# Substitutions in a minibinder against a Monosporascus dienelactone hydrolase domain-containing protein

Target sequence: MHNLTTKGTLRDMLWKLYYALRAVPGFALFGFFNRFGAAWPRVHSYFAALRSAPESSRLPVGVVGFCWGGLYAVKLAADGKGGRGLVDAAFTAHPQPLTLPEDVAGVVKPTAVAIGSRDWAIGLGGIETIKKAFVKRGGEGVQCELVLYEGAGHGFAVRYDPGNDKLAEQAEAAENQAAAWFDRWFAAAQP

Starting binder: DDDGELFVLVPLGPREYRVTYFDGDEAIVVDLTFRELRELLRNRRSPAAIASLSKRVRRFPLDD

Computed backbone of the complex, before any changes:
């Protein structure tokens, strides 16, 4: 009976299997969704505390999400808690992953999106779906904005080659889009 | 490491924000312009950026 050897060998085999599964693209997406599920309640509670605490309840609150942070940003913008919601405005650049149209169709707060035309995570079909959802939100009184950055890929707002003048200009333009968005909607928010 | 991040913004003035982001069980709070925020995300592994930022941040535990 070799009980100790069996335990150590099984543990090593389970680690080898875990690392092999991580090489599969579907497993990488699985790992991302598990992190979101674990972190979401804590993120949600932080925003709820900002809205409820006497020292912060009157302050404008915005959210900015990049890449996977974009999913958090649109979900926060869709939360109308207490009528006022959890945020006053949201901005996201190259968000992923999104389930479209569901993740953007429910936003109840001003939401701006920056996407590159070569972003593999969204694609042209996804961009058109977001545009349609945002037109509908606008007709229902929720101002939304999508700006398409021609030739830009995934990550363009934060990861760019500064020696490439066009990519540097587009990253700066996305920064300006976000700043203008928050300047507008923070001014509109009470007090 | 990913390009992804999430930031909470509370305005201090035009293009100036009290920024919160999350690192494990901590909230990290720092006052930044939006340009500084973008540079933080782009250059977060730079020794110079880390050193400069470390003097400006406040850390708060996130208790359950």
């Amino acid at each position: 009976m070799h009980n100790l050897t069996t335990k150590g060998t099984l543990r090593d085999m389970l680690w080898k299997l875990y690392y092999a599964l991580r090489a599969v693209p579907g497993f990488a997406l699985f790992g991302f969704f598990n992190r979101f599920g674990a972190a979401w309640p804590r993120v949600h509670s932080y925003f709820a505390a900002l809205r409820s605490a006497p020292e912060s309840s009157r302050l404008p609150v915005g959210v900015v999400g990049f890449c996977w942070g974009g999913l958090y940003a649109v979900k926060l913008a869709a939360d109308g808690k207490g009528g006022r919601g959890l945020v006053d405005a949201a901005f996201t650049a190259h968000p992923q992953p999104l389930t479209l149209p569901e993740d953007v169709a429910g936003v109840v707060k001003p939401t701006a999106v920056a996407i590159g035309s070569r972003d593999w995570a969204i694609g042209l079909g996804g961009i058109e779906t977001i545009k349609k959802a945002f037109v509908k939100r606008g007709g229902e009184g929720v101002q939304c904005e999508l700006v398409l950055y021609e030739g830009a890929g995934h990550g363009f707002a934060v990861r760019y080659d500064p020696g490439n003048d066009k990519l540097a200009e587009q990253a700066e333009a996305a920064e300006n889009q976000a700043a203008a968005w928050f300047d507008r909607w923070f001014a509109a928010a009470q007090p | 490491d990913d390009d992804g991040e999430l930031f909470v913004l509370v305005p201090l003035g035009p293009r100036e924000y009290r920024v919160t982001y999350f690192d494990g069980d901590e909230a990290i709070v720092v006052d930044l312009t939006f340009r500084e925020l973008r540079e933080l995300l782009r250059n977060r592994r730079s020794p110079a950026a880390i050193a400069s930022l470390s003097k400006r941040v406040r850390r708060f535990p996130l208790d359950d």

All structures and outcomes here were computed from models of the binding interface, not measured.

## D25->Y + F34->Y + R38->N

In the starting binder, the first template, D25 formed a salt bridge with target R42. On the binder's helix, F34 lay against target V64, E175 and A178, while R38 paired with target E175.

The variant came out far behind in the prediction. The binder shifted, its Y25 moved to target R35, and its Y34 and N38 found no steady partners. Losing the salt bridges probably contributed.

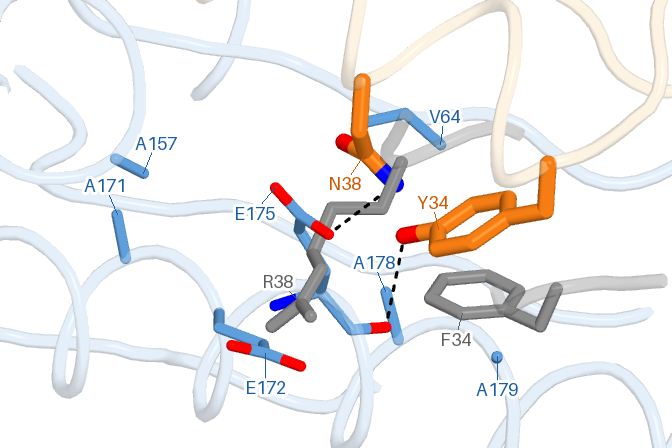
F34->Y and R38->N near target V64, E175 and A178, with old side chains gray, new ones orange and target residues blue. In every panel, a dashed line is a polar contact in that particular model; the text follows the consensus of the predictions, so the two can differ.

## L6->Y + F22->D + F34->L

On the binder's strands, L6 nestled among target V43, V63, G69 and Y72, and F22 rested on target Y46. Binder F34 still lay against target V64.

These substitutions were predicted to be very harmful. In a shifted pose, binder Y6 kept most of its neighbors and L34 met target A179, but binder D22 lost contact. Aspartate likely suited that hydrophobic surface poorly, though its effect was not isolated.

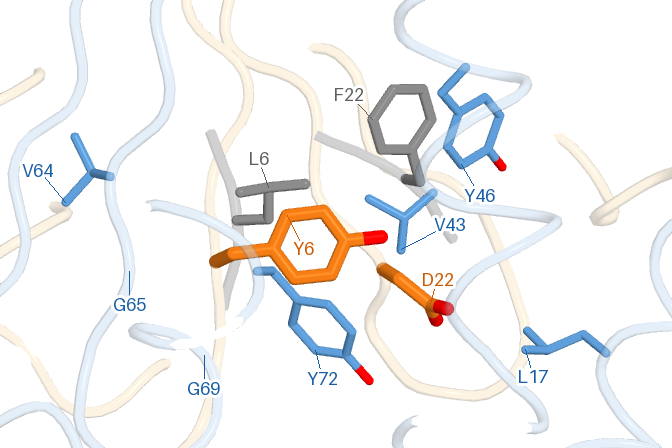
L6->Y and F22->D beside target V43, Y46, G69 and Y72.

## V8->A + L9->I + P11->Q + E26->D

Along the binder's first strand, V8 touched target Y46 and F47, L9 touched target G62, V64, F182 and F186, and P11 touched target P60 and F186. Binder E26 had no steady partner.

This variant ranked higher and became the template. The pose shifted, with binder A8 keeping target F47 and I9 keeping target F182 and F186. Binder Q11 hydrogen-bonded to target Q190 and the backbone of P60. Unlike proline, glutamine has a backbone NH to donate, which may have extended the strand pairing.

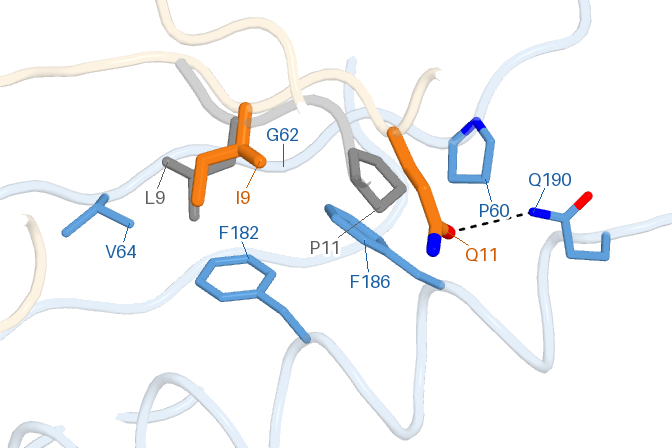
L9->I and P11->Q with target P60, F182, F186 and Q190.

## A27->V + R44->G

Binder A27, on the third strand, made no lasting contact, and loop residue R44 only grazed target Y160 and E175.

The pair was predicted to be harmless but no improvement, so the template stayed. Binder V27 remained unengaged and G44 brushed target V158, suggesting that neither position contributed much.

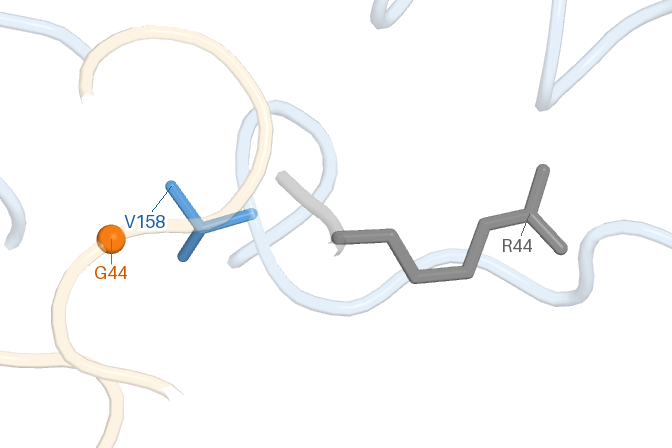
R44->G near target V158, with the old binder laid onto the new pose.

## L6->S + Q11->W + T20->L

Binder L6 sat among target V43, W68, G69 and Y72, and Q11 bonded to target P60 and Q190. On the binder's second strand, T20 hydrogen-bonded to target Y46.

The variant ranked far lower. It could not be placed reliably on the target, so no contacts explain the result. A small, polar serine in a hydrophobic pocket is one plausible cause.

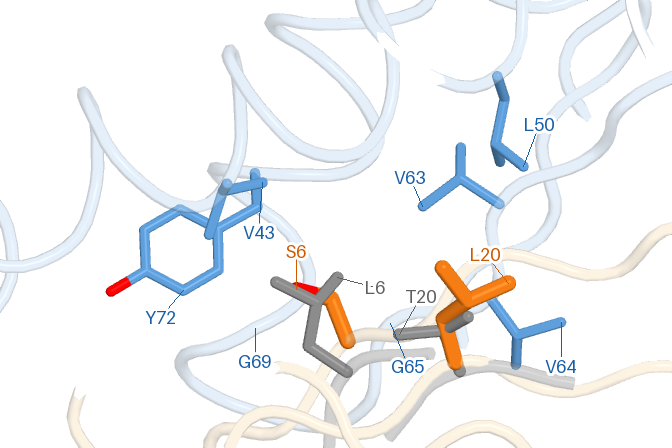
L6->S and T20->L with target V43, L50, G69 and Y72.

## E5->G + F34->Y + D63->P

Binder E5 paired with the backbone of target F66 and leaned on that residue. Binder F34 no longer had a steady contact, and D63, in the tail, skimmed target R42.

The combination was predicted to be helpful and was carried forward. Binder G5 kept the backbone bond, and Y34 hydrogen-bonded to target D183. The same tyrosine had found no partner in the first variant, so its role apparently depended on context.

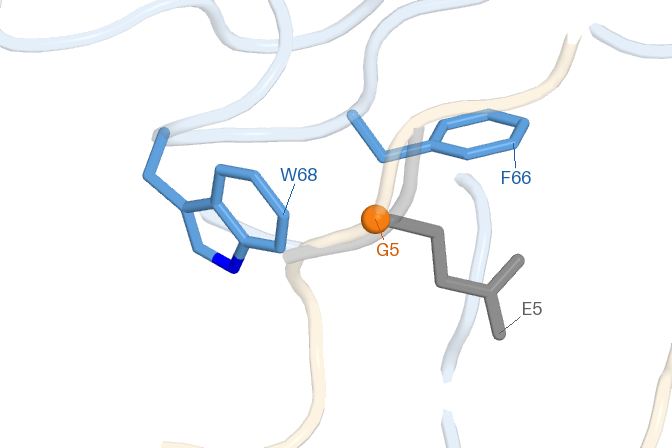
E5->G beside target F66 and W68.

## T20->Y + R38->K + R42->K + R45->Y

Binder T20 bonded to target Y46. On the binder's helix, R38 engaged target E175 and N176, and R42 formed salt bridges with target E172 and E175. Binder R45 was unengaged.

This variant came out behind in the prediction. The pose moved, binder Y20 met target L50, and Y45 stayed free. Both lysines touched target E175 without salt bridges, perhaps because they lacked arginine's reach and broad charged group.

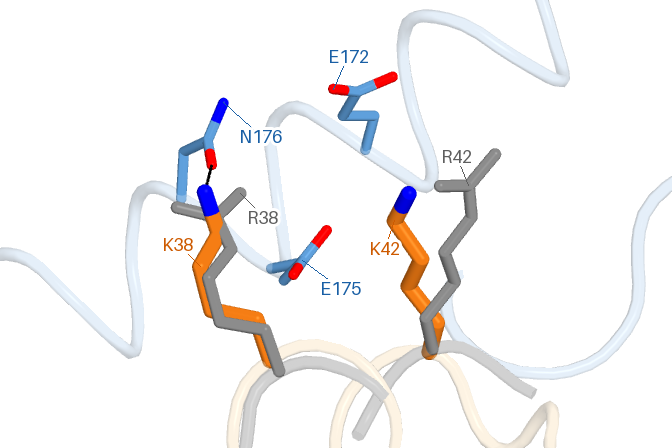
R42->K and R38->K near target E172, E175 and N176, with the old binder overlaid on the new pose.

## D3->N + N43->Y

Near the binder's N terminus, D3 lay against target G155 and V158. Binder N43, on the helix, had no stable partner.

The variant ranked level with the template and was not kept. Binder N3 still touched target V158 and Y43 gained nothing, so the charge at position 3 seemed dispensable.

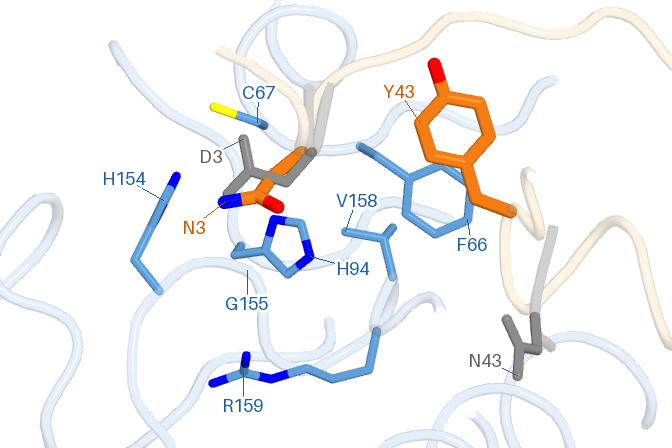
D3->N and N43->Y with target F66, G155, V158 and R159.

## I28->L + E36->Q + R44->G

Neither I28, on the binder's third strand, nor E36, on its helix, touched the target steadily. Binder R44 now hydrogen-bonded to target Y160.

The variant came out ahead in the prediction and became the template. Binder L28 and Q36 stayed unengaged, G44 grazed target F66, and binder R42 traded its salt bridge with target E172 for a hydrogen bond to Y160. These contacts do not clearly explain the gain.

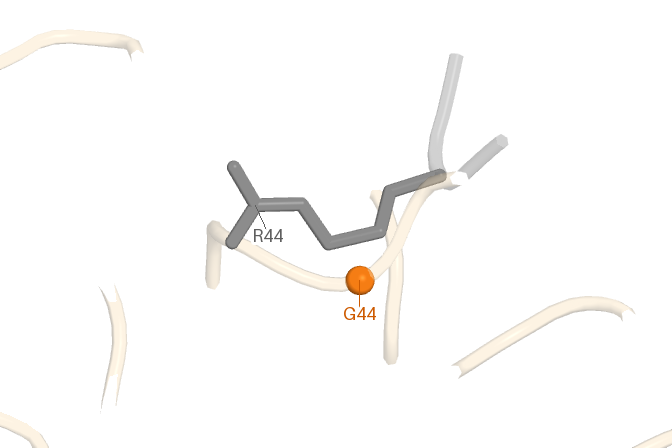
R44->G with the old binder laid onto the new pose and no target residue close enough to draw.

## D2->E + Y34->E + R45->N

Binder D2 had no steady contact, Y34 bonded to target D183, and loop residue R45 bonded to the backbone of target V158.

The substitutions were predicted to be harmless, and the template was unchanged. Binder E2 brushed target R159, and N45 still rested on target V158. Binder E34 sat near the like charge of target D183, which suggests that the tyrosine's hydrogen bond was not essential.

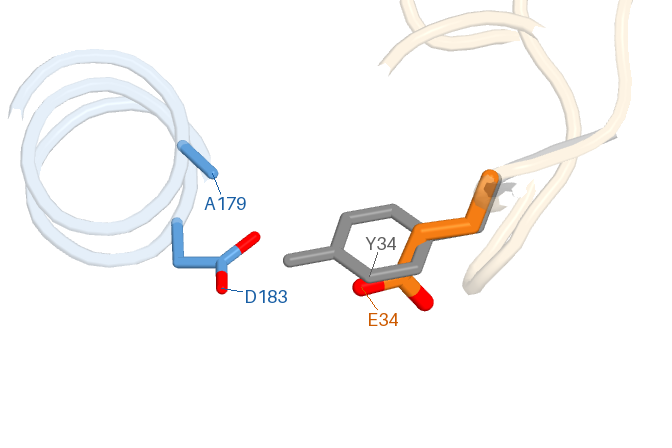
Y34->E near target A179 and D183.

## F7->A + N43->Q

On the binder's first strand, F7 paired with the backbone of target V64 and covered V64 and F66. Binder N43 only skimmed target V158.

This variant came out about even and was set aside. Binder A7 lost the packing but kept the backbone bond, and Q43 made no steady contact. The backbone seemed to matter more than the ring.

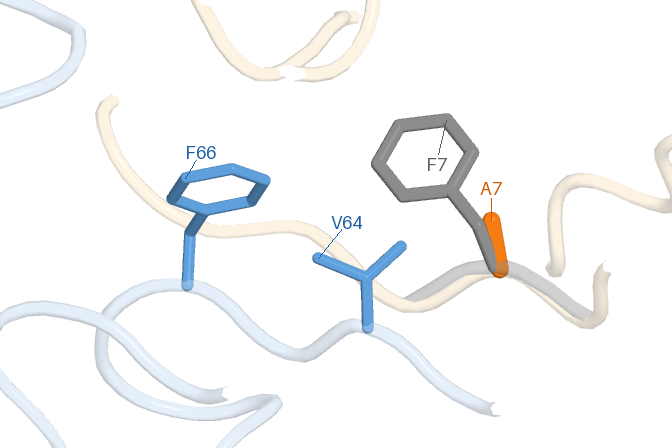
F7->A beside target V64 and F66.

## I9->W + R38->L + L62->F + P63->L

Binder I9 fitted against target V64, F182 and F186, and R38 bonded to target E175 and N176. In the binder's tail, L62 and P63 both lay on target Y46.

The variant ranked far lower. Binder W9 and L63 kept their positions' contacts, but L38 lost the polar bonds and F62 only grazed the target. Binder L41 also left target V64, A178 and A179, possibly because the bulky tryptophan or the missing arginine unsettled the helix.

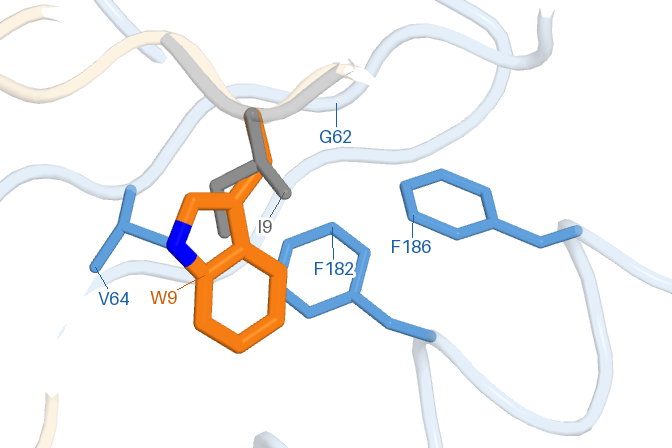
I9->W among target G62, V64, F182 and F186.

## L12->A + Y17->V + D25->L + D64->S

Binder Y17, on the second strand, rested on target F186, and loop residue D25 paired with target R42. Binder L12 and D64 made only glancing contacts.

The set was predicted to be very harmful. The pose shifted, taking binder V17 to target M13 and L25 to target A38, A39 and R42, while binder R38 lost its salt bridge. The replaced ring and charge may have helped hold the binder in position.

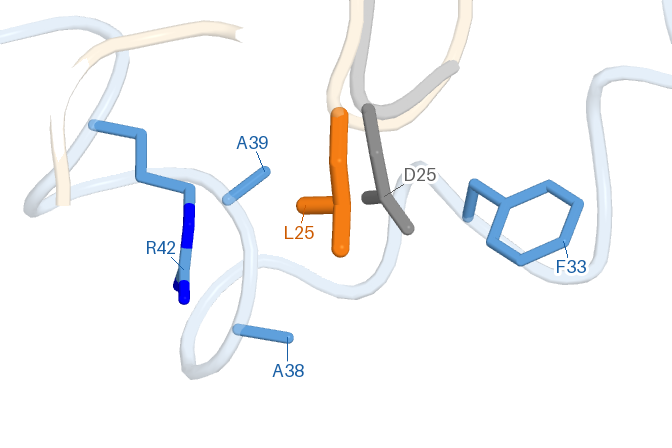
D25->L near target A38, A39 and R42, with the old binder overlaid on the new pose.

## F7->A + L37->F

Binder F7 still covered target V64 and F66, while L37, on the binder's helix, had no lasting contact.

The variant ranked higher and became the template. Binder A7 kept its backbone bond, and both F37 and L41 of the binder now reached target F182. Since F7->A had come out even alongside N43->Q, the added packing around F37 is a likely explanation, though L37->F was never tried alone.

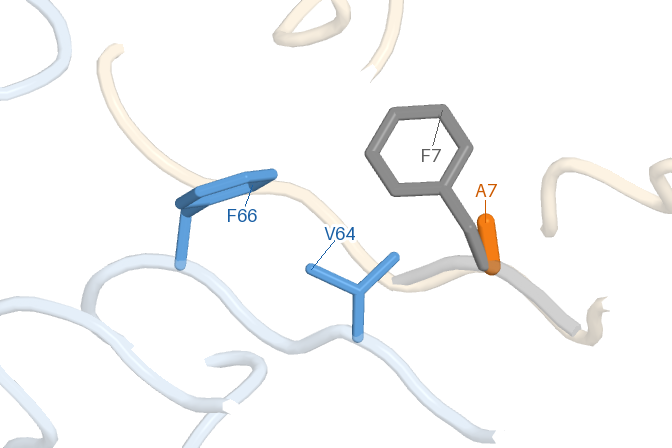
F7->A with target V64 and F66.

## A8->D + L62->D

Binder A8 touched target F47. Binder L62 lay on target Y46 and made a backbone hydrogen bond to target R42.

This pair came out far behind in the prediction. Binder D8 sat among target Y46, F47 and L50, while D62 detached and D25 lost its salt bridge. Burying a charge among hydrophobic residues was probably costly.

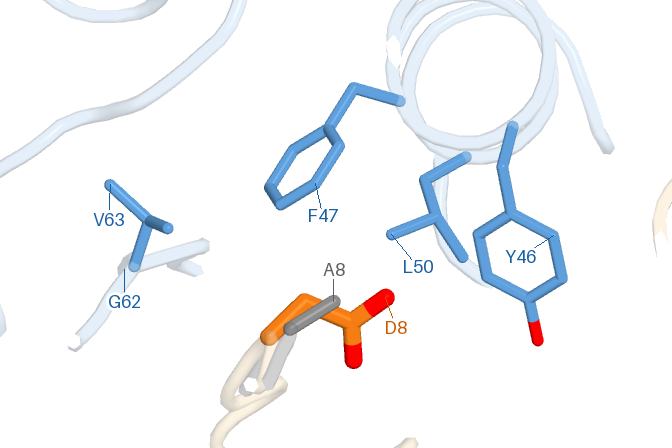
A8->D among target Y46, F47 and L50.

## G4->F + A7->R + T20->W

Binder G4 brushed target F66, C67 and W68, A7 paired with target V64, and T20 bonded to target Y46.

The substitutions were predicted to be very harmful. Binder F4 met target R35, R7 kept the backbone bond, and W20 lay on target Y46 and L50 without a hydrogen bond. Binder L6 lost target W68 and G69, suggesting that added bulk displaced the start of the strand.

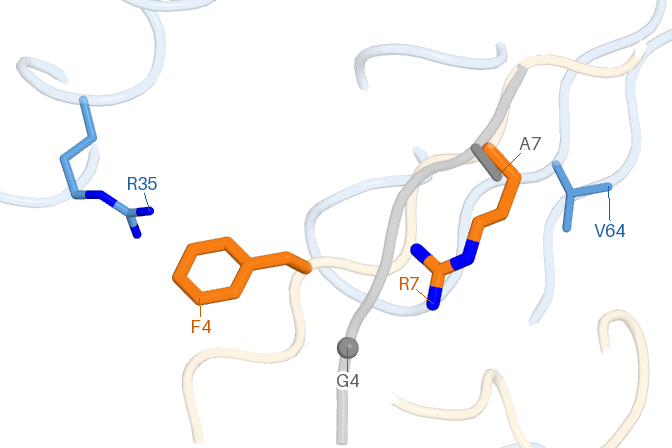
G4->F and A7->R near target R35 and V64, with the old binder laid onto the new pose.

## Y34->M + R45->Q

Binder Y34 bonded to target D183, while R45 lay across target F66 and V158 and bonded to the backbone of A157.

The variant ranked lower. Both new side chains made only faint contact, and binder L41 left target F182. Both positions had tolerated other residues earlier, so lost packing may have mattered more than lost hydrogen bonds.

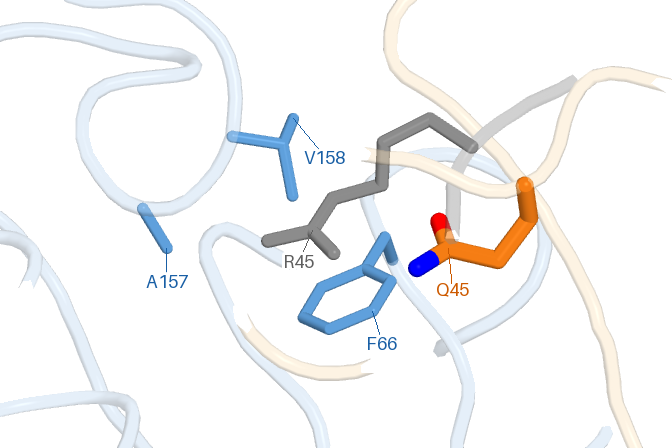
R45->Q near target F66, A157 and V158.

## Q11->D + F22->L + P63->S

Binder Q11 bonded to target P60 and Q190, F22 covered target V43, Y46 and F47, and the backbone of P63 bonded to target R42.

This variant came out far behind in the prediction. Binder D11 kept the backbone pairing but lost target Q190, L22 lost target V43, and S63 made only glancing contact. Several modest losses probably added up.

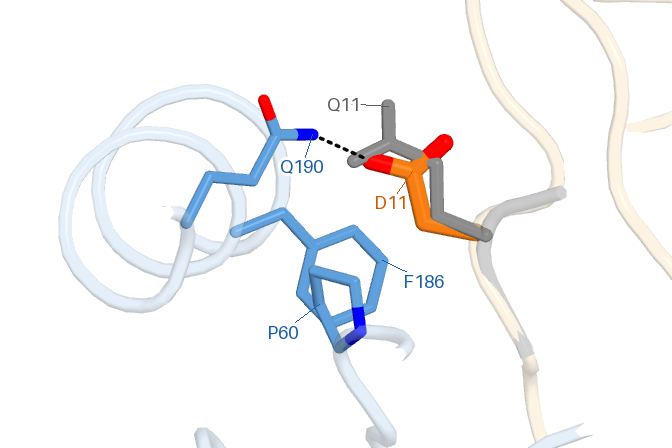
Q11->D beside target P60, F186 and Q190.

## The final design and what the target wants

The best design carried E5->G + F7->A + V8->A + L9->I + P11->Q + E26->D + I28->L + F34->Y + E36->Q + L37->F + R44->G + D63->P. It ranked far higher than the start, with a confidently predicted interface.

Final binder: DDDGGLAAIVQLGPREYRVTYFDGDDALVVDLTYRQFRELLRNGRSPAAIASLSKRVRRFPLPD

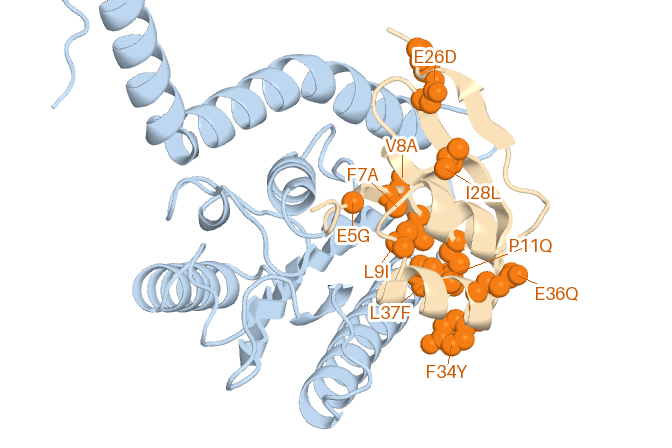
The final complex, with the target pale blue, the binder pale orange and substituted side chains as orange spheres.

The predictions favored a binder strand whose backbone at positions 5, 7, 9 and 11 paired with target F66, V64, G62 and P60. Small residues sufficed at binder positions 5, 7 and 8, alongside leucine at 6, isoleucine at 9 and glutamine at 11.

On one side of that strand, they favored binder T20 and an aromatic F22 against target Y46, with an acidic D25 facing target R42. On the other, they favored binder Y17 on target F186, hydrophobic F37 and L41 on target F182, and arginines at binder positions 38 and 42 facing target E175.

Because substitutions came in groups, the warnings are inferences. The predictions argued against acidic or small polar residues at binder positions 6, 8 and 22, large rings at 4, 9 and 20, and giving up the salt bridges of D25 and R38.